# Mutations in a minibinder against alkyl hydroperoxide reductase C

The target was bacterial alkyl hydroperoxide reductase C.

Target sequence: MSRSQTVINGIIIPSEWNEKGEIQNIAIVTFDEDTFLISRNNHAKTLMNSLRKTVTLSGKVSMKGIRKEICISKFQIHEP

Starting minibinder sequence: SIKKFLERLFRWAEEKVREFLKAGVGNLRMALEKAFLKSDFLKEYRKLSKKDPKILDKAFDKIVEEAIKRVQ

In silico complex, binder last:
Amino acid sequence: MSRSQTVINGIIIPSEWNEKGEIQNIAIVTFDEDTFLISRNNHAKTLMNSLRKTVTLSGKVSMKGIRKEICISKFQIHEP
Amino acid sequence: SIKKFLERLFRWAEEKVREFLKAGVGNLRMALEKAFLKSDFLKEYRKLSKKDPKILDKAFDKIVEEAIKRVQ
């Protein structure tokens, strides 16, 4: 059986902020300028410490309205 | 210096917010983050952030917030 896993390379940015200006969610911007929202999980929480760093993500991509979203199963942070 | 870098970044961010407002961009903060990734500031940011990563991240977030407030 094939599994729907996608590998994405890009840079982590904030995507959502609360009323106090604190970051609530992140996204990844690919090098071909596509944007994927990142589903909240323990991996996403860890990646909030890696803003504006290059990463490789593996996970399941779905649609959230008109926007793509990835639920991360594996990640690798690339040091600058 | 980090202070001069942040001053330059703030002026750039104000310009970008004005551009995005004229273009009708719906999420100004995300648009600024994406524009920053394409800018010449990214290399300098990464170089400076090696010394103190968390201070620059917080300063950047504050600059984005202030630029949006100031233009609106």

All structures and mutation effects described here were computed, not measured experimentally.

## Binder helices 2 and 3

The first design carried R29Q, which was predicted to weaken binding. R29, on binder helix 2, had rested against target W17, and glutamine kept that contact, so the contacts alone did not explain the result. A long, positive side chain may suit the aromatic ring better than a shorter, neutral one.

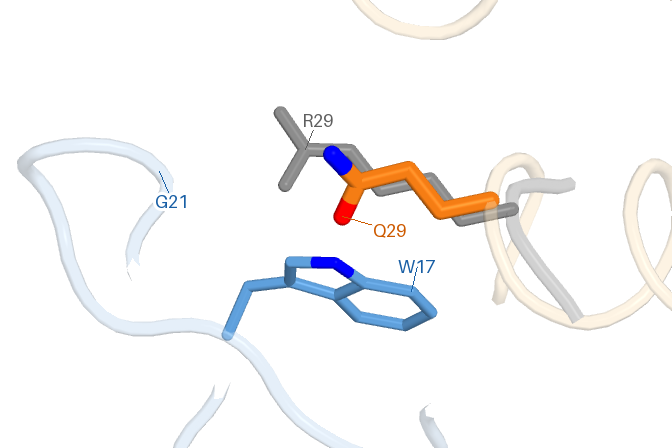
R29Q beside target W17 and G21, with the old side chain in gray, the new one in orange and target residues in blue. Each close-up shows one of several predicted models, with close polar atoms joined by dashes; some don't hold up in repeat predictions, and the text doesn't count them.

R46Q was expected to enhance affinity. On binder helix 3, R46 had hydrogen-bonded to target T54 and the backbone of target R52. Glutamine kept the backbone bond, gave up T54 and settled against target P80. A neutral amide may fit more comfortably beside the target's positive R52 and K53. This design became the parent sequence.

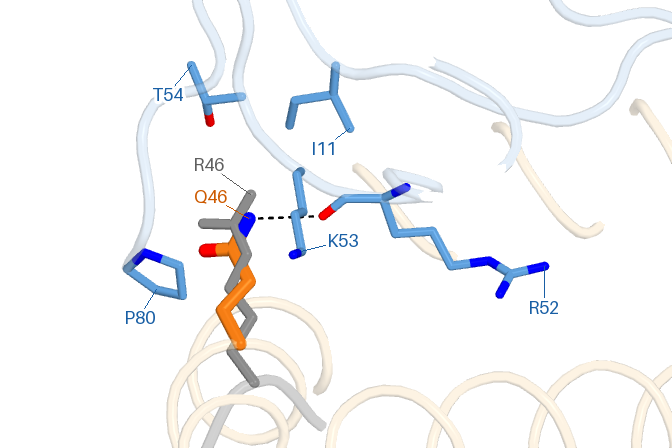
R46Q with target I11, R52, K53, T54 and P80.

R29Q was tried again, now alongside Q46, and predicted binding was weaker. Both side chains again lay against target W17, suggesting that the preference for arginine did not depend on binder position 46.

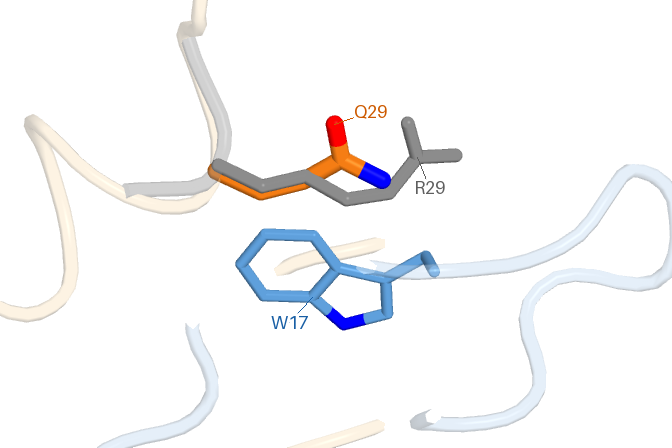
R29Q next to target W17.

E33W was predicted to destabilize the complex greatly. Binder E33, on helix 2, had contacted target I13 and P14 and formed a salt bridge with target R52. Tryptophan touched all three plus target L51, and binder K34 reached target I13, but the salt bridge was gone. Extra packing apparently could not replace the charge pair.

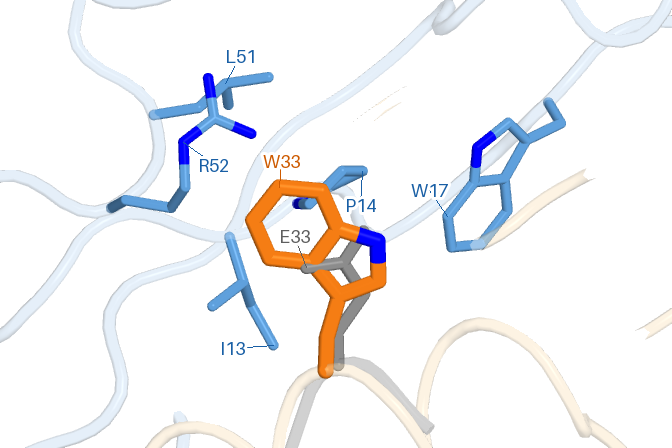
E33W among target I13, P14, W17, L51 and R52.

## Helices 3 and 4 near target R52 and P80

With Q46E, predicted binding was much weaker. Binder Q46 had engaged the target's R52 backbone and P80, whereas glutamate made no lasting contact. The two side chains are similar in shape, but glutamate cannot donate a hydrogen bond to a backbone carbonyl, and its charge may also have been costly to shield from water.

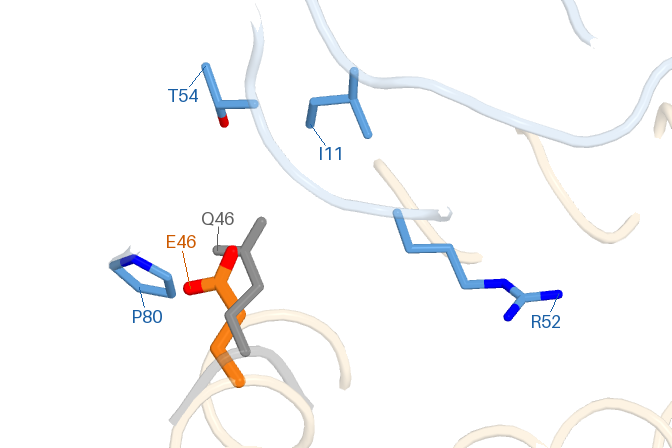
Q46E with target I11, R52, T54 and P80.

D57Y was expected to reduce affinity. D57, on binder helix 4, had formed a salt bridge with target R52. Tyrosine only grazed target N49, L51 and K53, while binder K34 picked up a contact with target V29. The cost could have come from the missing charge or from a bulky ring with nowhere to settle.

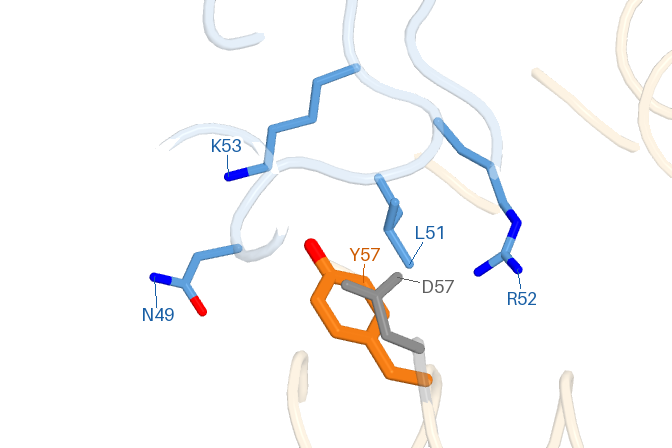
D57Y near target N49, L51, R52 and K53.

The K50P design was predicted to destabilize the complex. In the parent sequence, K50 on helix 3 lay against target P80 and hydrogen-bonded to its backbone. Proline kept neither interaction and, lacking a backbone amide hydrogen, may also have disturbed the helix.

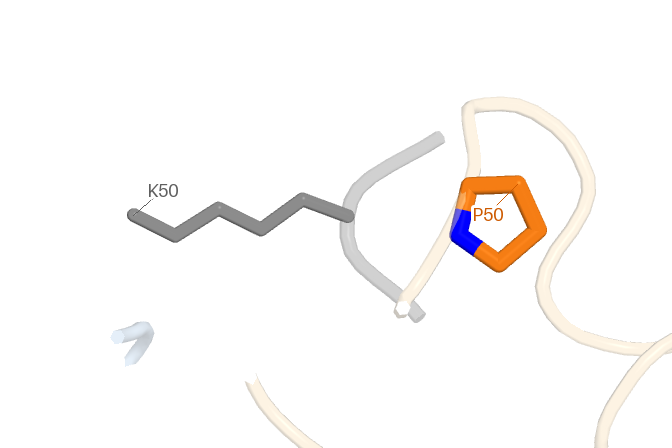
K50P, with the earlier binder superimposed on the new pose and no target residue near enough to be drawn.

Q46N was predicted to weaken binding sharply. Asparagine still touched target P80 but lost the hydrogen bond to the target's R52 backbone. It carries the same amide as glutamine on a chain one carbon shorter, so reach seemed to matter as well as chemistry. The parent sequence still carried only R46Q.

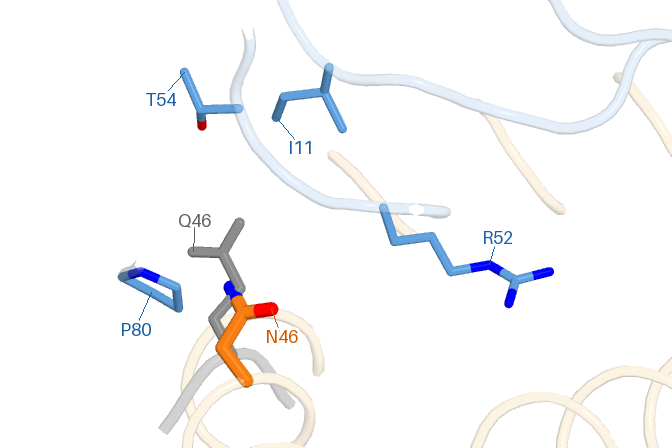
Q46N with target I11, R52, T54 and P80.

## Along the target's strands

L37A+K38R was predicted to strengthen binding. On binder helix 2, L37 had covered target I11, I13 and V29, while alanine reached only I11. Binder K38 had formed a salt bridge with target E33, and arginine instead lay against target V29 and E33. Elsewhere, binder L42 met target I11 and binder Q46 gained a hydrogen bond to target T54, though binder K34 lost its bond to target T35.

The smaller residue may have let the helices settle differently against the strands, but neither mutation was tested alone, so neither could take the credit. Both entered the parent sequence.

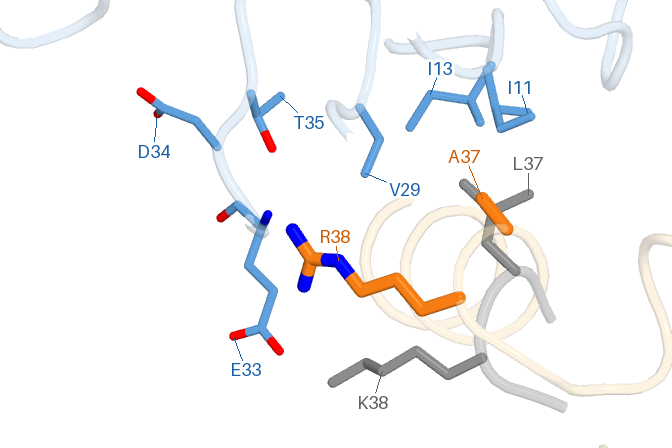
L37A+K38R facing target I11, I13, V29, E33, D34 and T35.

The reversion Q46R was expected to reduce affinity greatly. Arginine kept glutamine's hydrogen bond to target T54 and its contact with target P80, but lost the bond to the target's R52 backbone. Binder K50 also came away from P80. Of the residues tried at binder position 46, only glutamine held that backbone and P80 at once, which may explain its advantage.

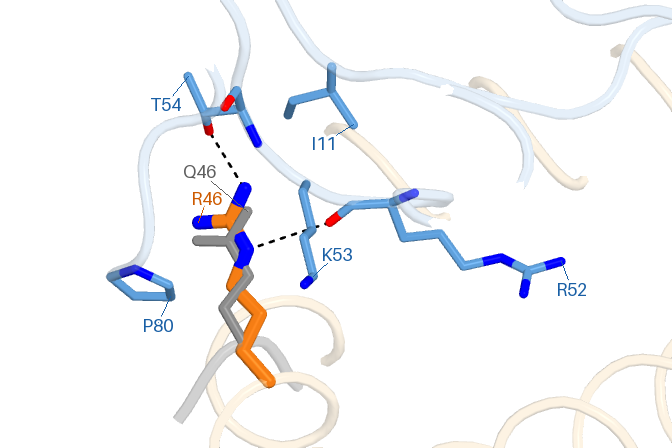
Q46R with target I11, R52, K53, T54 and P80.

Predicted binding was far weaker with E33I. Isoleucine kept the contacts with target I13 and P14 and added W17, but target R52 lost its salt bridges to both binder position 33 and binder D61. Binder M30 also left target I13, while binder K34 and L42 gained contacts with target T35 and R52, respectively. As with tryptophan, a hydrophobic side chain seemed a poor exchange for the carboxylate.

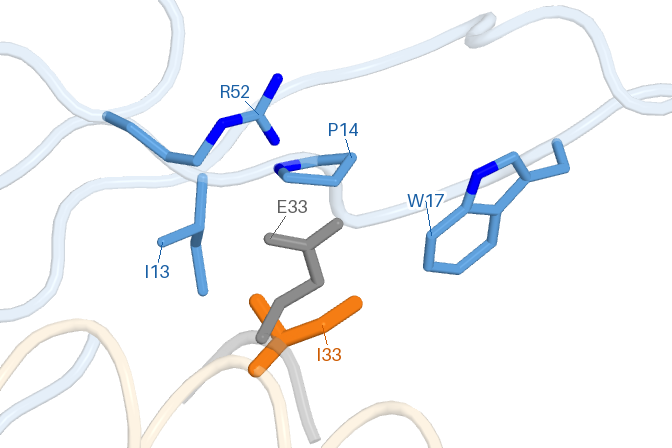
E33I among target I13, P14, W17 and R52.

M30Y was predicted to stabilize the complex. On binder helix 2, tyrosine covered the same target residues as methionine: I13, S15 and W17. Its broad, rigid ring may have fitted this patch better than a flexible chain. Nearby, binder E33 gained contact with target W17 and binder A37 with target V29, although binder R29 now sat close to the similarly charged target R52. Y30 joined the parent sequence.

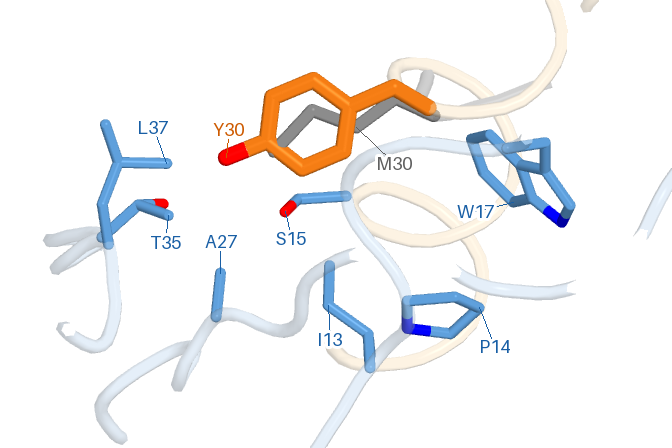
M30Y against target I13, P14, S15, W17, A27, T35 and L37.

## Polar contacts around target R52 and E33

D57N left predicted binding essentially unchanged. Binder D57 had formed a salt bridge with target R52, which asparagine only brushed. That charge pair therefore looked dispensable here, suggesting that the earlier cost of D57Y owed more to the ring's bulk. The parent sequence kept D57.

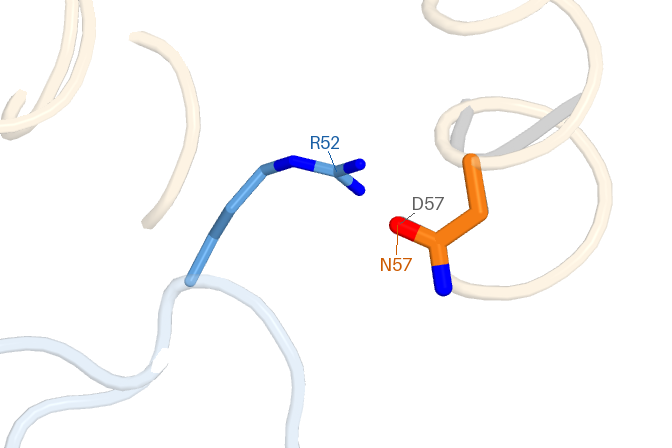
D57N beside target R52.

D61F was expected to reduce affinity. D61, one turn further along binder helix 4, had also formed a salt bridge with target R52. Phenylalanine lost it and made only glancing contact with target G21. Binder R29 was no longer near R52, but any relief from repulsion was apparently too small to compensate. The missing charge, a poorly buried ring or both could have been responsible.

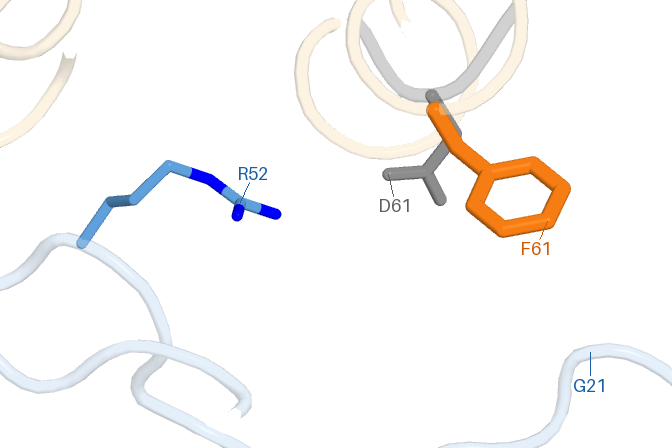
D61F with target G21 and R52.

Y45F+D57N was predicted to leave the complex about as stable as before. On binder helix 3, phenylalanine stayed against target R52 but lacked the hydrogen bond that tyrosine had made to it. Binder N57 hydrogen-bonded to R52 in place of the salt bridge. The ring at position 45 seemed more important than its hydroxyl, though the bond from N57 may have offset a loss. Neither mutation was kept.

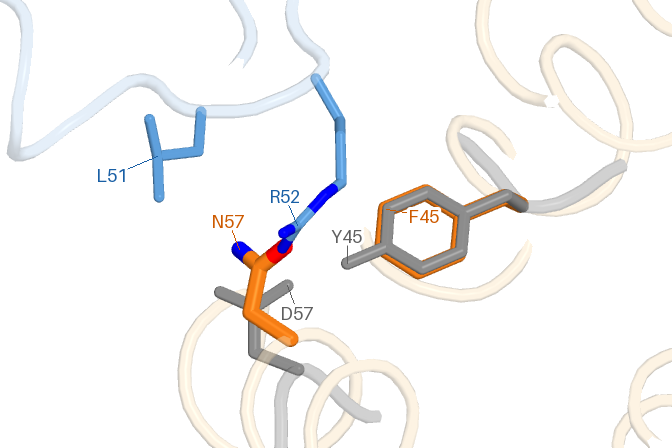
Y45F+D57N near target L51 and R52.

With R38N+D57Q, expected affinity stayed about the same. In the parent sequence, R38 lay against target V29 and E33 and hydrogen-bonded to target T35 and the backbone of target E33 and D34. Asparagine retained only the packing against E33, while binder Q57 traded the salt bridge for faint contact with target L51 and R52. The contacts did not explain why these losses cost so little. The parent sequence was retained.

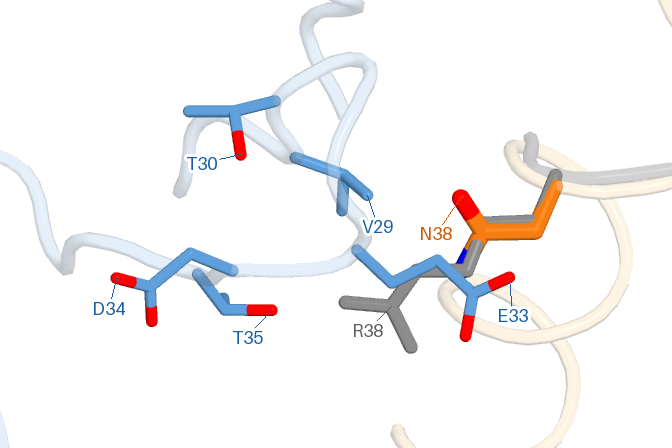
R38N with target V29, T30, E33, D34 and T35.

## The whole interface

The best design carried M30Y+L37A+K38R+R46Q. Its predicted binding was much stronger than that of the starting minibinder, and its interface was modelled with confidence.

Final sequence: SIKKFLERLFRWAEEKVREFLKAGVGNLRYALEKAFARSDFLKEYQKLSKKDPKILDKAFDKIVEEAIKRVQ

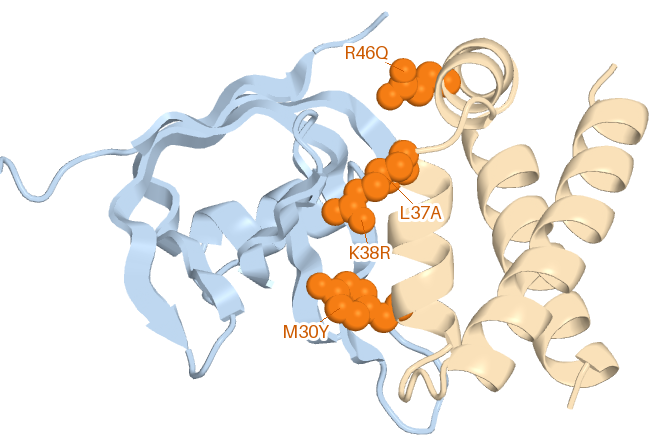
The final complex, with the target in pale blue, the binder in pale orange and side chains that differ from the start as orange spheres.

The predictions favored a binder that surrounded target R52, with salt bridges from binder E33, D57 and D61 and aromatic packing from F36, Y45 and F60. Among these acids, replacing E33 cost the most, and aspartate was preferred to phenylalanine at 61. Position 57 tolerated a neutral amide. At binder position 46, the predictions favored glutamine, which was long enough to bond to the target's R52 backbone while touching P80.

Along the target's strands, the favored binder residues were arginine at 29 beside target W17, tyrosine at 30 over target I13, S15 and W17, and alanine at 37 paired with arginine at 38. Asparagine at 38 and phenylalanine at 45 were each tolerated within a double mutation. The predictions argued against glutamine at 29, hydrophobic replacements at 33, glutamate, asparagine or arginine at 46, proline at 50, and aromatic rings at 57 or 61.